The starting design is a 115-residue nanobody that sits against a largely loop-built surface of a nucleotide modification associated domain-containing protein from Psychrobacter.

Target sequence: MRLFSYVMKFDDGFAPNPFHGILTLATCKPSIRRIAKIGDFIIGTGAKPRGDKGNLIYIMQVTEILSIEEYSRDIRFISKTPNMNKNKVYQSGDNIYRFNNEDIIQLDSIHSDKSGQPVEGHIKKDLNGENVLLSSKYVYYGHYSKAIPDEFRNCNGEDICIEKSGHRNFDKKKYPKLAEFIEWAYDREPVESMIVGRPSDWNKI

Starting nanobody: QVQLQESGGGLVQAGGSLRLSCAASGSFSSDNVMTWYRQAPGKQREWVATMASSGEKSYASSVEGRFTLSRDNAKNTVYLQMNSLKPEDTAVYYCNLSVLFRVYWGQGTQVTVSS

This is the structural model for those sequences.
């Protein structure tokens, strides 16, 4: 059991997408998506430009893994298809690839350009991840992100919040307080929903 | 706020049937997704079946052909008809409702299938 930690440059409901009953990480973060396994945890933390550096934006436990192609064909995730003509929940849809024989189609989405045309750099990076990570066991804080306590910023010389691009992973040997951190991360005030707040970058628009 | 209440669980012999109910209270959009999950002791939570906002239904391969979703819109209730039950179906069954910016869980209902 591992925890992956990364800084979220964007919190726009796309990566991760917390809507429609299940949190998905279907784009971005190709290294995490390629190597994470069922039972692993993933956190996204705040970024200095947004003013939420050091805050927890979300936590997920990986409960299901699909290939990107399997995800695209699974009728459970029709609602995660981007629709740029609807509200931001649908504009942030992350089910953006379709597979026709040998052709790969990127839909009009957050990863397409202003004209809705495919962006090859995004396609290459997204597909390099191979997998979509799914979680039915998550908390998404969004713009109500919460400050990570100092005790987790120095555990056995390790900081759960990373400073560099990419990600780091932690296990109980490297990070003895891992179980306590996970318990804290899931502990939210009496909010009945797994979605606590809206994506932070929606509030700036 | 929305509250979910599962019911209809219990003890049943292998080969038997149960019907689970998930009643949703409160005011919410008809554009929603209702999902059943289950969790046996010491196991990971497992997806069982989903009713999409379109009315389309999807089932895990382990239950397809045996379990059937239906909905009573007047009662805001989704049903899971479970036929040909096996000991492997023993779990706590949870209802999950996604409505735009919110995702809610019920408290769960125990299903026990004896051989």

Residues are numbered sequentially along each chain, not by an antibody scheme. All structures and binding outcomes here are predictions, untested by experiment.

CDR3 supplies much of the interface. Its Ser98 hydrogen-bonds to the backbone of target His20 and Gly21, its Phe101 rests against target Val89, Arg198 and Trp202, and its Val103 backbone bonds to target Ser193 and Met194. CDR1 and CDR2 add contacts, as do framework residues Tyr37, Trp47 and Trp105. Each trial edits the baseline, the best design so far.

Trial 1 assesses p.Phe101Tyr, adding a hydroxyl to the ring that meets target Val89, Arg198 and Trp202. The binder is predicted to underperform the baseline by far. It has no reliable placement, so its contacts cannot explain the loss.

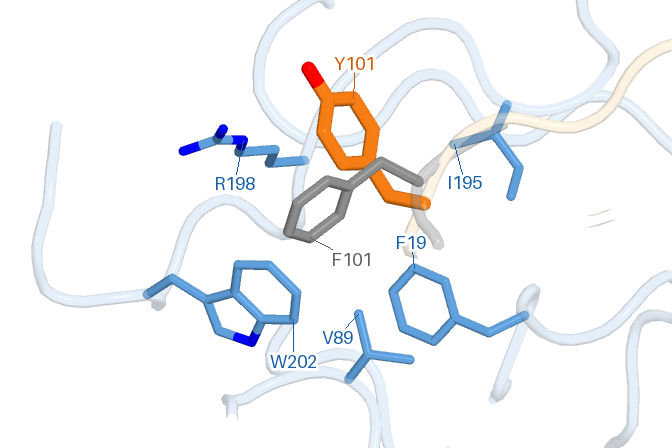
The edit p.Phe101Tyr, with the old side chain gray, the new one orange, and target Phe19, Val89, Arg198 and Trp202 blue. The close-ups each come from a single predicted structure, whose polar contacts are dashed; the text counts only contacts that most of the models share.

Trial 2 combines p.Ser58Arg, p.Leu100Phe and p.Tyr104Phe. The old residues touch target Ile75, Val89, and Glu192 with Ser193, respectively. Assuming the binder acquires these edits, the complex is expected to be much less stable. No dependable binding mode emerges, and no single edit can be blamed.

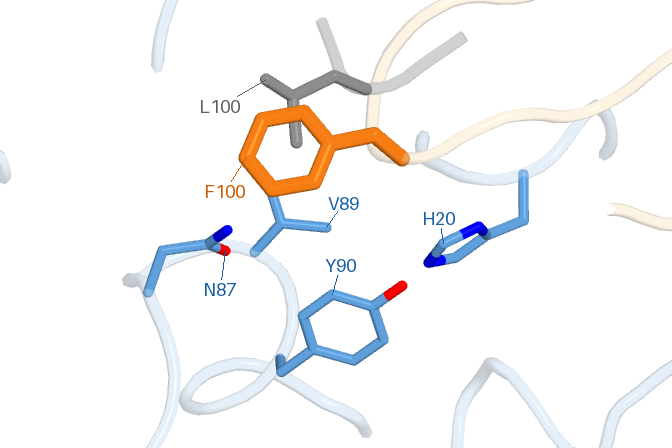
The edit p.Leu100Phe beside target His20, Asn87, Val89 and Tyr90.

Trial 3 tries p.Val33Leu in CDR1, where valine grazes target His20 and Ser79. Modelled binding drops sharply. The variant's position is uncertain, leaving the cost of this small enlargement unexplained.

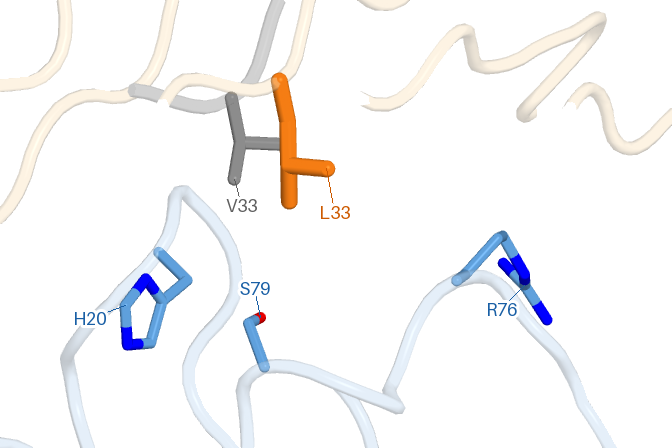
The edit p.Val33Leu with target His20, Arg76 and Ser79.

Trial 4 makes p.Val99Glu at a CDR3 position without lasting target contact. Should the binder carry it, its predicted affinity falls. The glutamate only brushes target His20. Binder Ser58, Leu100 and Phe101 gain contacts with target Arg76, Tyr90 and Phe19, respectively, but binder Val103 loses its backbone bonds and its packing against target Gly21. The loop probably shifts at the expense of that anchor.

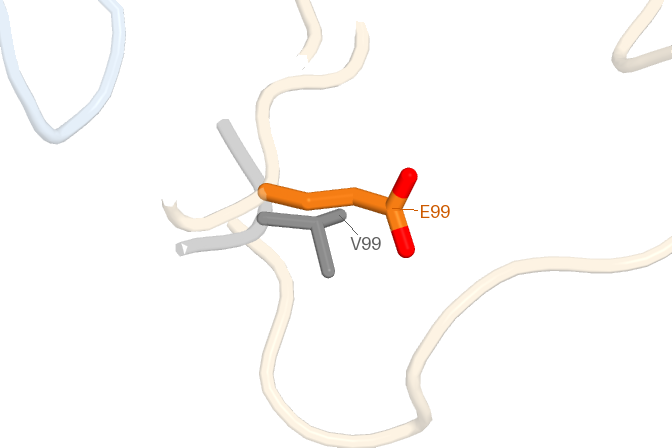
The edit p.Val99Glu, with no target residue near enough to draw.

Trial 5 introduces p.Asn96His, at a CDR3 residue lightly touching target Gly21 and Met194. This variant of the baseline is computed to be a far weaker binder. It cannot be placed with confidence, though one possibility is that the ring crowds the base of the loop.

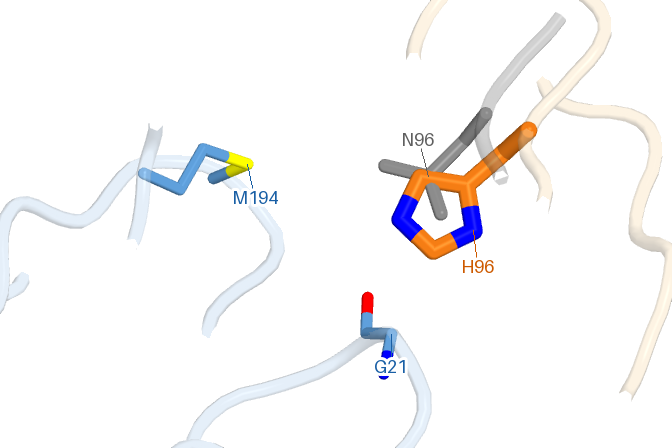
The edit p.Asn96His near target Gly21 and Met194.

Trial 6 assesses p.Arg102Ser, shortening a CDR3 residue that leans on target Ser193. In the prediction, the binder underperforms the baseline. Serine makes no steady contact, and binder Val103 loses its backbone bonds and its packing against target Met194. New contacts from binder Phe101 to target Phe19 and binder Trp105 to target Glu192 apparently do not compensate.

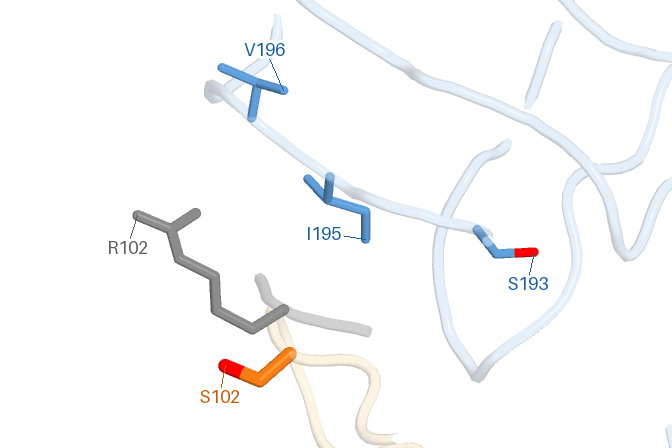
The edit p.Arg102Ser with target Ser193, Ile195 and Val196.

Trial 7 joins p.Val33Leu, p.Phe101Thr and p.Val103His. Binder Val33 skims target His20 and Ser79, Phe101 meets the target patch around Trp202, and Val103 lies against target Gly21, Met194 and Ile195. Assuming these edits, the modelled complex is far less stable. No trustworthy pose results. Two nonpolar contact residues turn polar, which may hurt, but p.Val33Leu alone already does comparable harm.

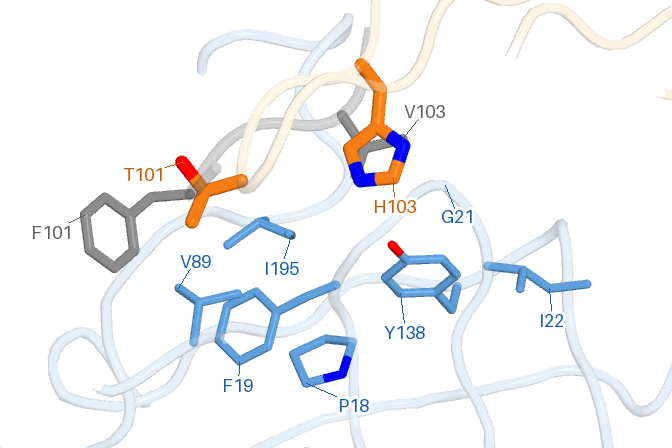
The edits p.Val103His and p.Phe101Thr among target Phe19, Gly21, Val89, Tyr138 and Ile195.

Trial 8 tries p.Leu100Phe, p.Val103Met and p.Tyr104Lys, replacing CDR3 residues that between them touch target Gly21, Val89 and Glu192 through Ile195. Computed binding drops steeply. The new contacts are uncertain, but the larger side chains at binder positions 100 and 103 may not fit.

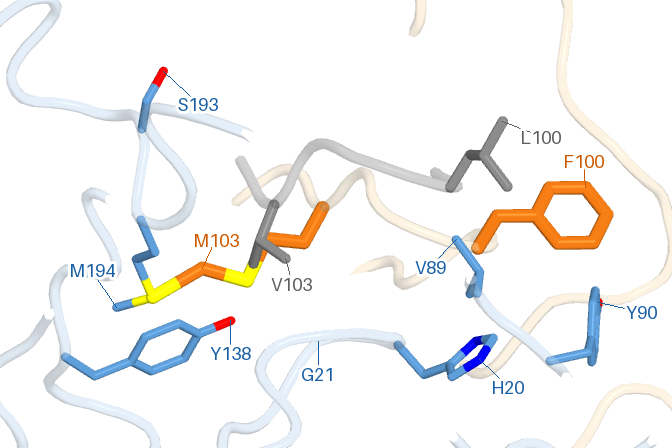
The edits p.Val103Met and p.Leu100Phe with target His20, Gly21, Val89, Tyr90 and Met194.

Trial 9 brings p.Asp31Val, p.Thr50Asp and p.Val103Tyr. Binder Asp31 hydrogen-bonds to target Tyr90, Thr50 in CDR2 grazes target Arg76, and Val103 sits by target Gly21 and Met194. Should the binder carry all three, its affinity is expected to fall greatly. It finds no convincing placement. A lost hydrogen bond and an oversized ring are plausible causes, neither tested alone.

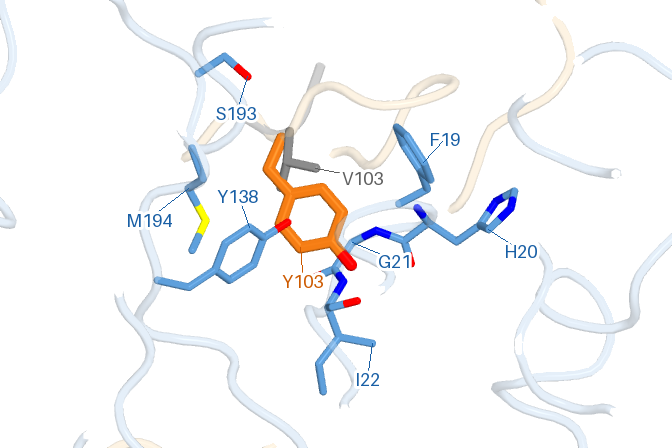
The edit p.Val103Tyr, laid onto the earlier design's pose, with target His20, Gly21, Tyr138, Ser193 and Met194.

Trial 10 makes p.Ser58Gly, p.Ser98Gly and p.Val103Thr. The first serine touches target Ile75, the second bonds to target His20 and Gly21, and the valine meets target Gly21, Met194 and Ile195. As a variant of the baseline, this is a much weaker predicted binder. Its pose is unresolved. The glycines may loosen their loops, or threonine's hydroxyl may suit its nonpolar neighbours poorly.

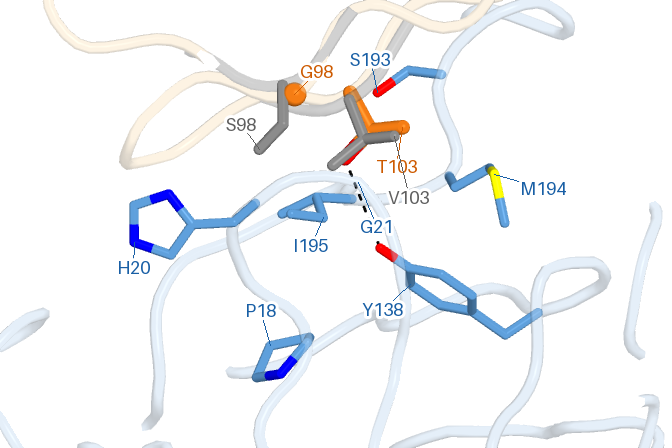
The edits p.Val103Thr and p.Ser98Gly near target His20, Gly21, Ser193, Met194 and Ile195.

Trial 11 assesses p.Val33Leu, p.Glu56Leu and p.Ser98Ala. Binder Val33 grazes target His20 and Ser79, Glu56 in CDR2 grazes target Ile78, and Ser98 bonds to the backbone of target His20 and Gly21. The binder is predicted to outperform the baseline, and all three edits are carried forward.

Binder Leu33 lightly touches target His20 and Arg76, and Leu56 lightly touches target Ile75 and Ile78, nonpolar partners that plausibly prefer leucine to glutamate. Binder Ala98 gives up the serine's hydrogen bonds but stays against target His20. Binder Leu100 now bonds backbone to backbone with that histidine and reaches target Tyr90, while framework Gln44 bonds to target Gln61. In exchange, binder Val103 loses its backbone bonds and Arg102 loosens from target Ser193. CDR3 seems to settle on a different anchor. No edit earns sole credit, and the effect of p.Val33Leu evidently depends on its company.

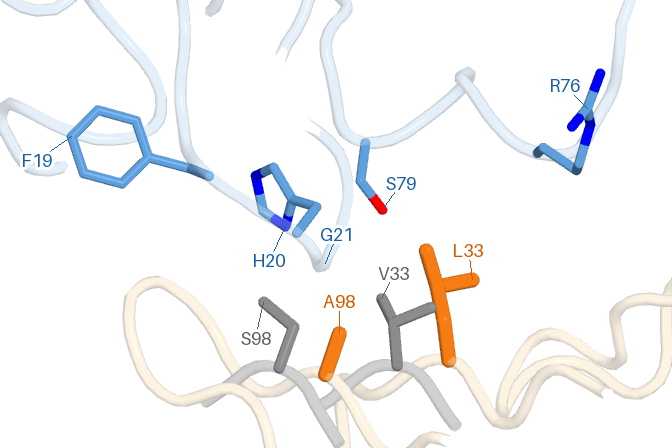
The edits p.Ser98Ala and p.Val33Leu with target Phe19, His20, Gly21, Arg76 and Ser79.

Trial 12 returns to p.Val99Glu, where valine still has no steady target contact. Assuming the binder acquires it now, the complex is predicted to be more stable, and the edit is kept. The glutamate just reaches target His20 and Gly21, while binder Leu56 settles onto target Ile75 and binder Leu100 onto target His20. The benefit looks indirect. The Val103 backbone bonds that the binder lost in trial 4 are already gone, which may explain the reversal.

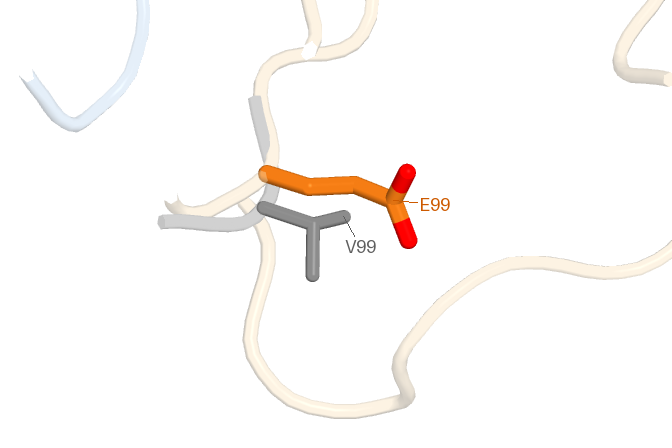
The edit p.Val99Glu, with no target residue within drawing distance.

Trial 13 tries p.Leu100Val, where leucine contacts target His20 and Val89 and bonds to the histidine's backbone. Modelled binding rises, and the edit joins the baseline. Valine retains those interactions and adds target Phe19. Its compact, branched side chain probably fits this loop more closely, consistent with the poor showing of both variants bearing phenylalanine here.

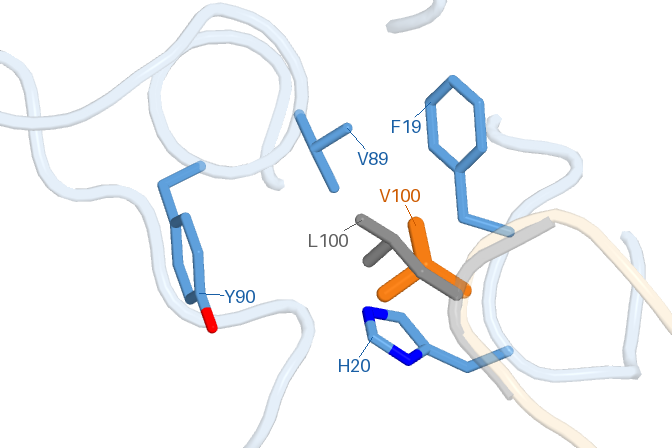
The edit p.Leu100Val among target Phe19, His20, Val89 and Tyr90.

Trial 14 makes p.Phe101Glu, removing a ring that touches target Phe19, Val89, Arg198 and Trp202. Should the binder carry it, its computed affinity holds about steady, so the baseline stays. Glutamate keeps the contact with target Phe19 and forms a salt bridge with target Arg198. That pairing may offset the lost packing, including that of binder Ala98 against target His20.

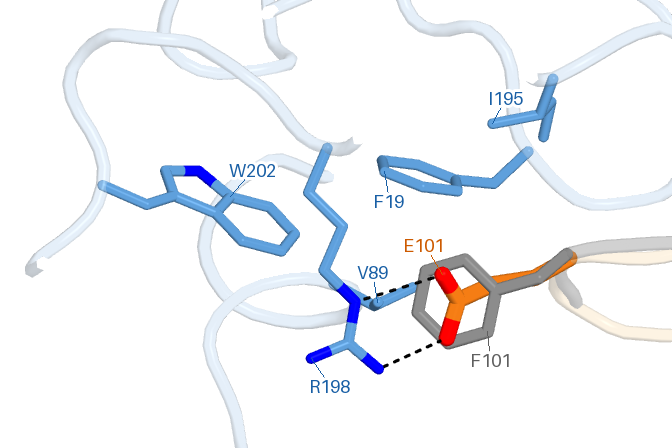
The edit p.Phe101Glu with target Phe19, Val89, Ile195, Arg198 and Trp202.

Trial 15 introduces p.Arg102Val, where arginine now only skims target Ser193. This variant is predicted to bind about as effectively as the baseline and is not kept. Valine rests against target Ser193, but binder Ala98 loses its packing with target His20, perhaps an even exchange.

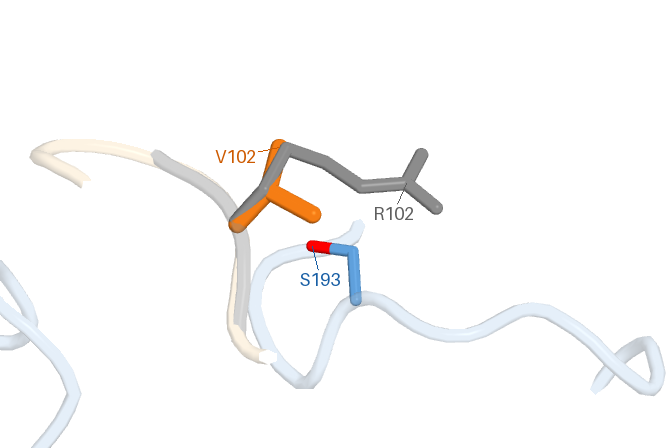
The edit p.Arg102Val beside target Ser193.

The best design overall comes from trial 13 and carries p.Val33Leu, p.Glu56Leu, p.Ser98Ala, p.Val99Glu and p.Leu100Val. It is predicted to bind far better than the start, with a confidently modelled interface.

Final nanobody: QVQLQESGGGLVQAGGSLRLSCAASGSFSSDNLMTWYRQAPGKQREWVATMASSGLKSYASSVEGRFTLSRDNAKNTVYLQMNSLKPEDTAVYYCNLAEVFRVYWGQGTQVTVSS

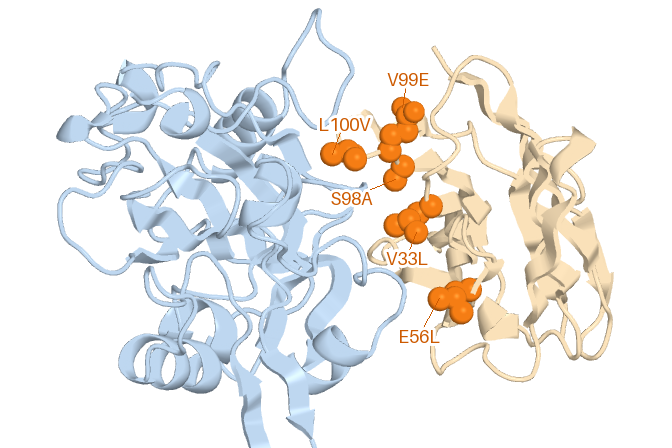
The final complex, with the target pale blue, the binder pale orange and the side chains that differ from the start as orange spheres.

Against this target, the predictions favor a CDR3 fitted closely to target Phe19, His20 and Gly21. That means alanine at binder position 98, a compact valine at 100 whose backbone bonds to target His20, and valine at 103 against target Gly21 and Met194. In that setting, binder position 101 accepts either phenylalanine for packing or glutamate for pairing with target Arg198, and 102 accepts arginine or valine. Around this core, CDR2 offers nonpolar Leu56 and small Ser58 to target Ile75, and Thr50 to target Arg76. Framework Gln44 bonds to target Gln61, while the binder's aromatic Tyr37, Trp47 and Trp105 cover target Ser136, Arg76 and Met194, respectively.

On the starting design, the predictions disfavor histidine at binder position 96, tyrosine at 101 and serine at 102. They also caution against phenylalanine at 100 and larger or polar residues at 103, although these appear only in combinations. Leucine at 33 and glutamate at 99 are disfavored as lone edits to the start, and belong in the favored design only alongside the edits at 56 and 98.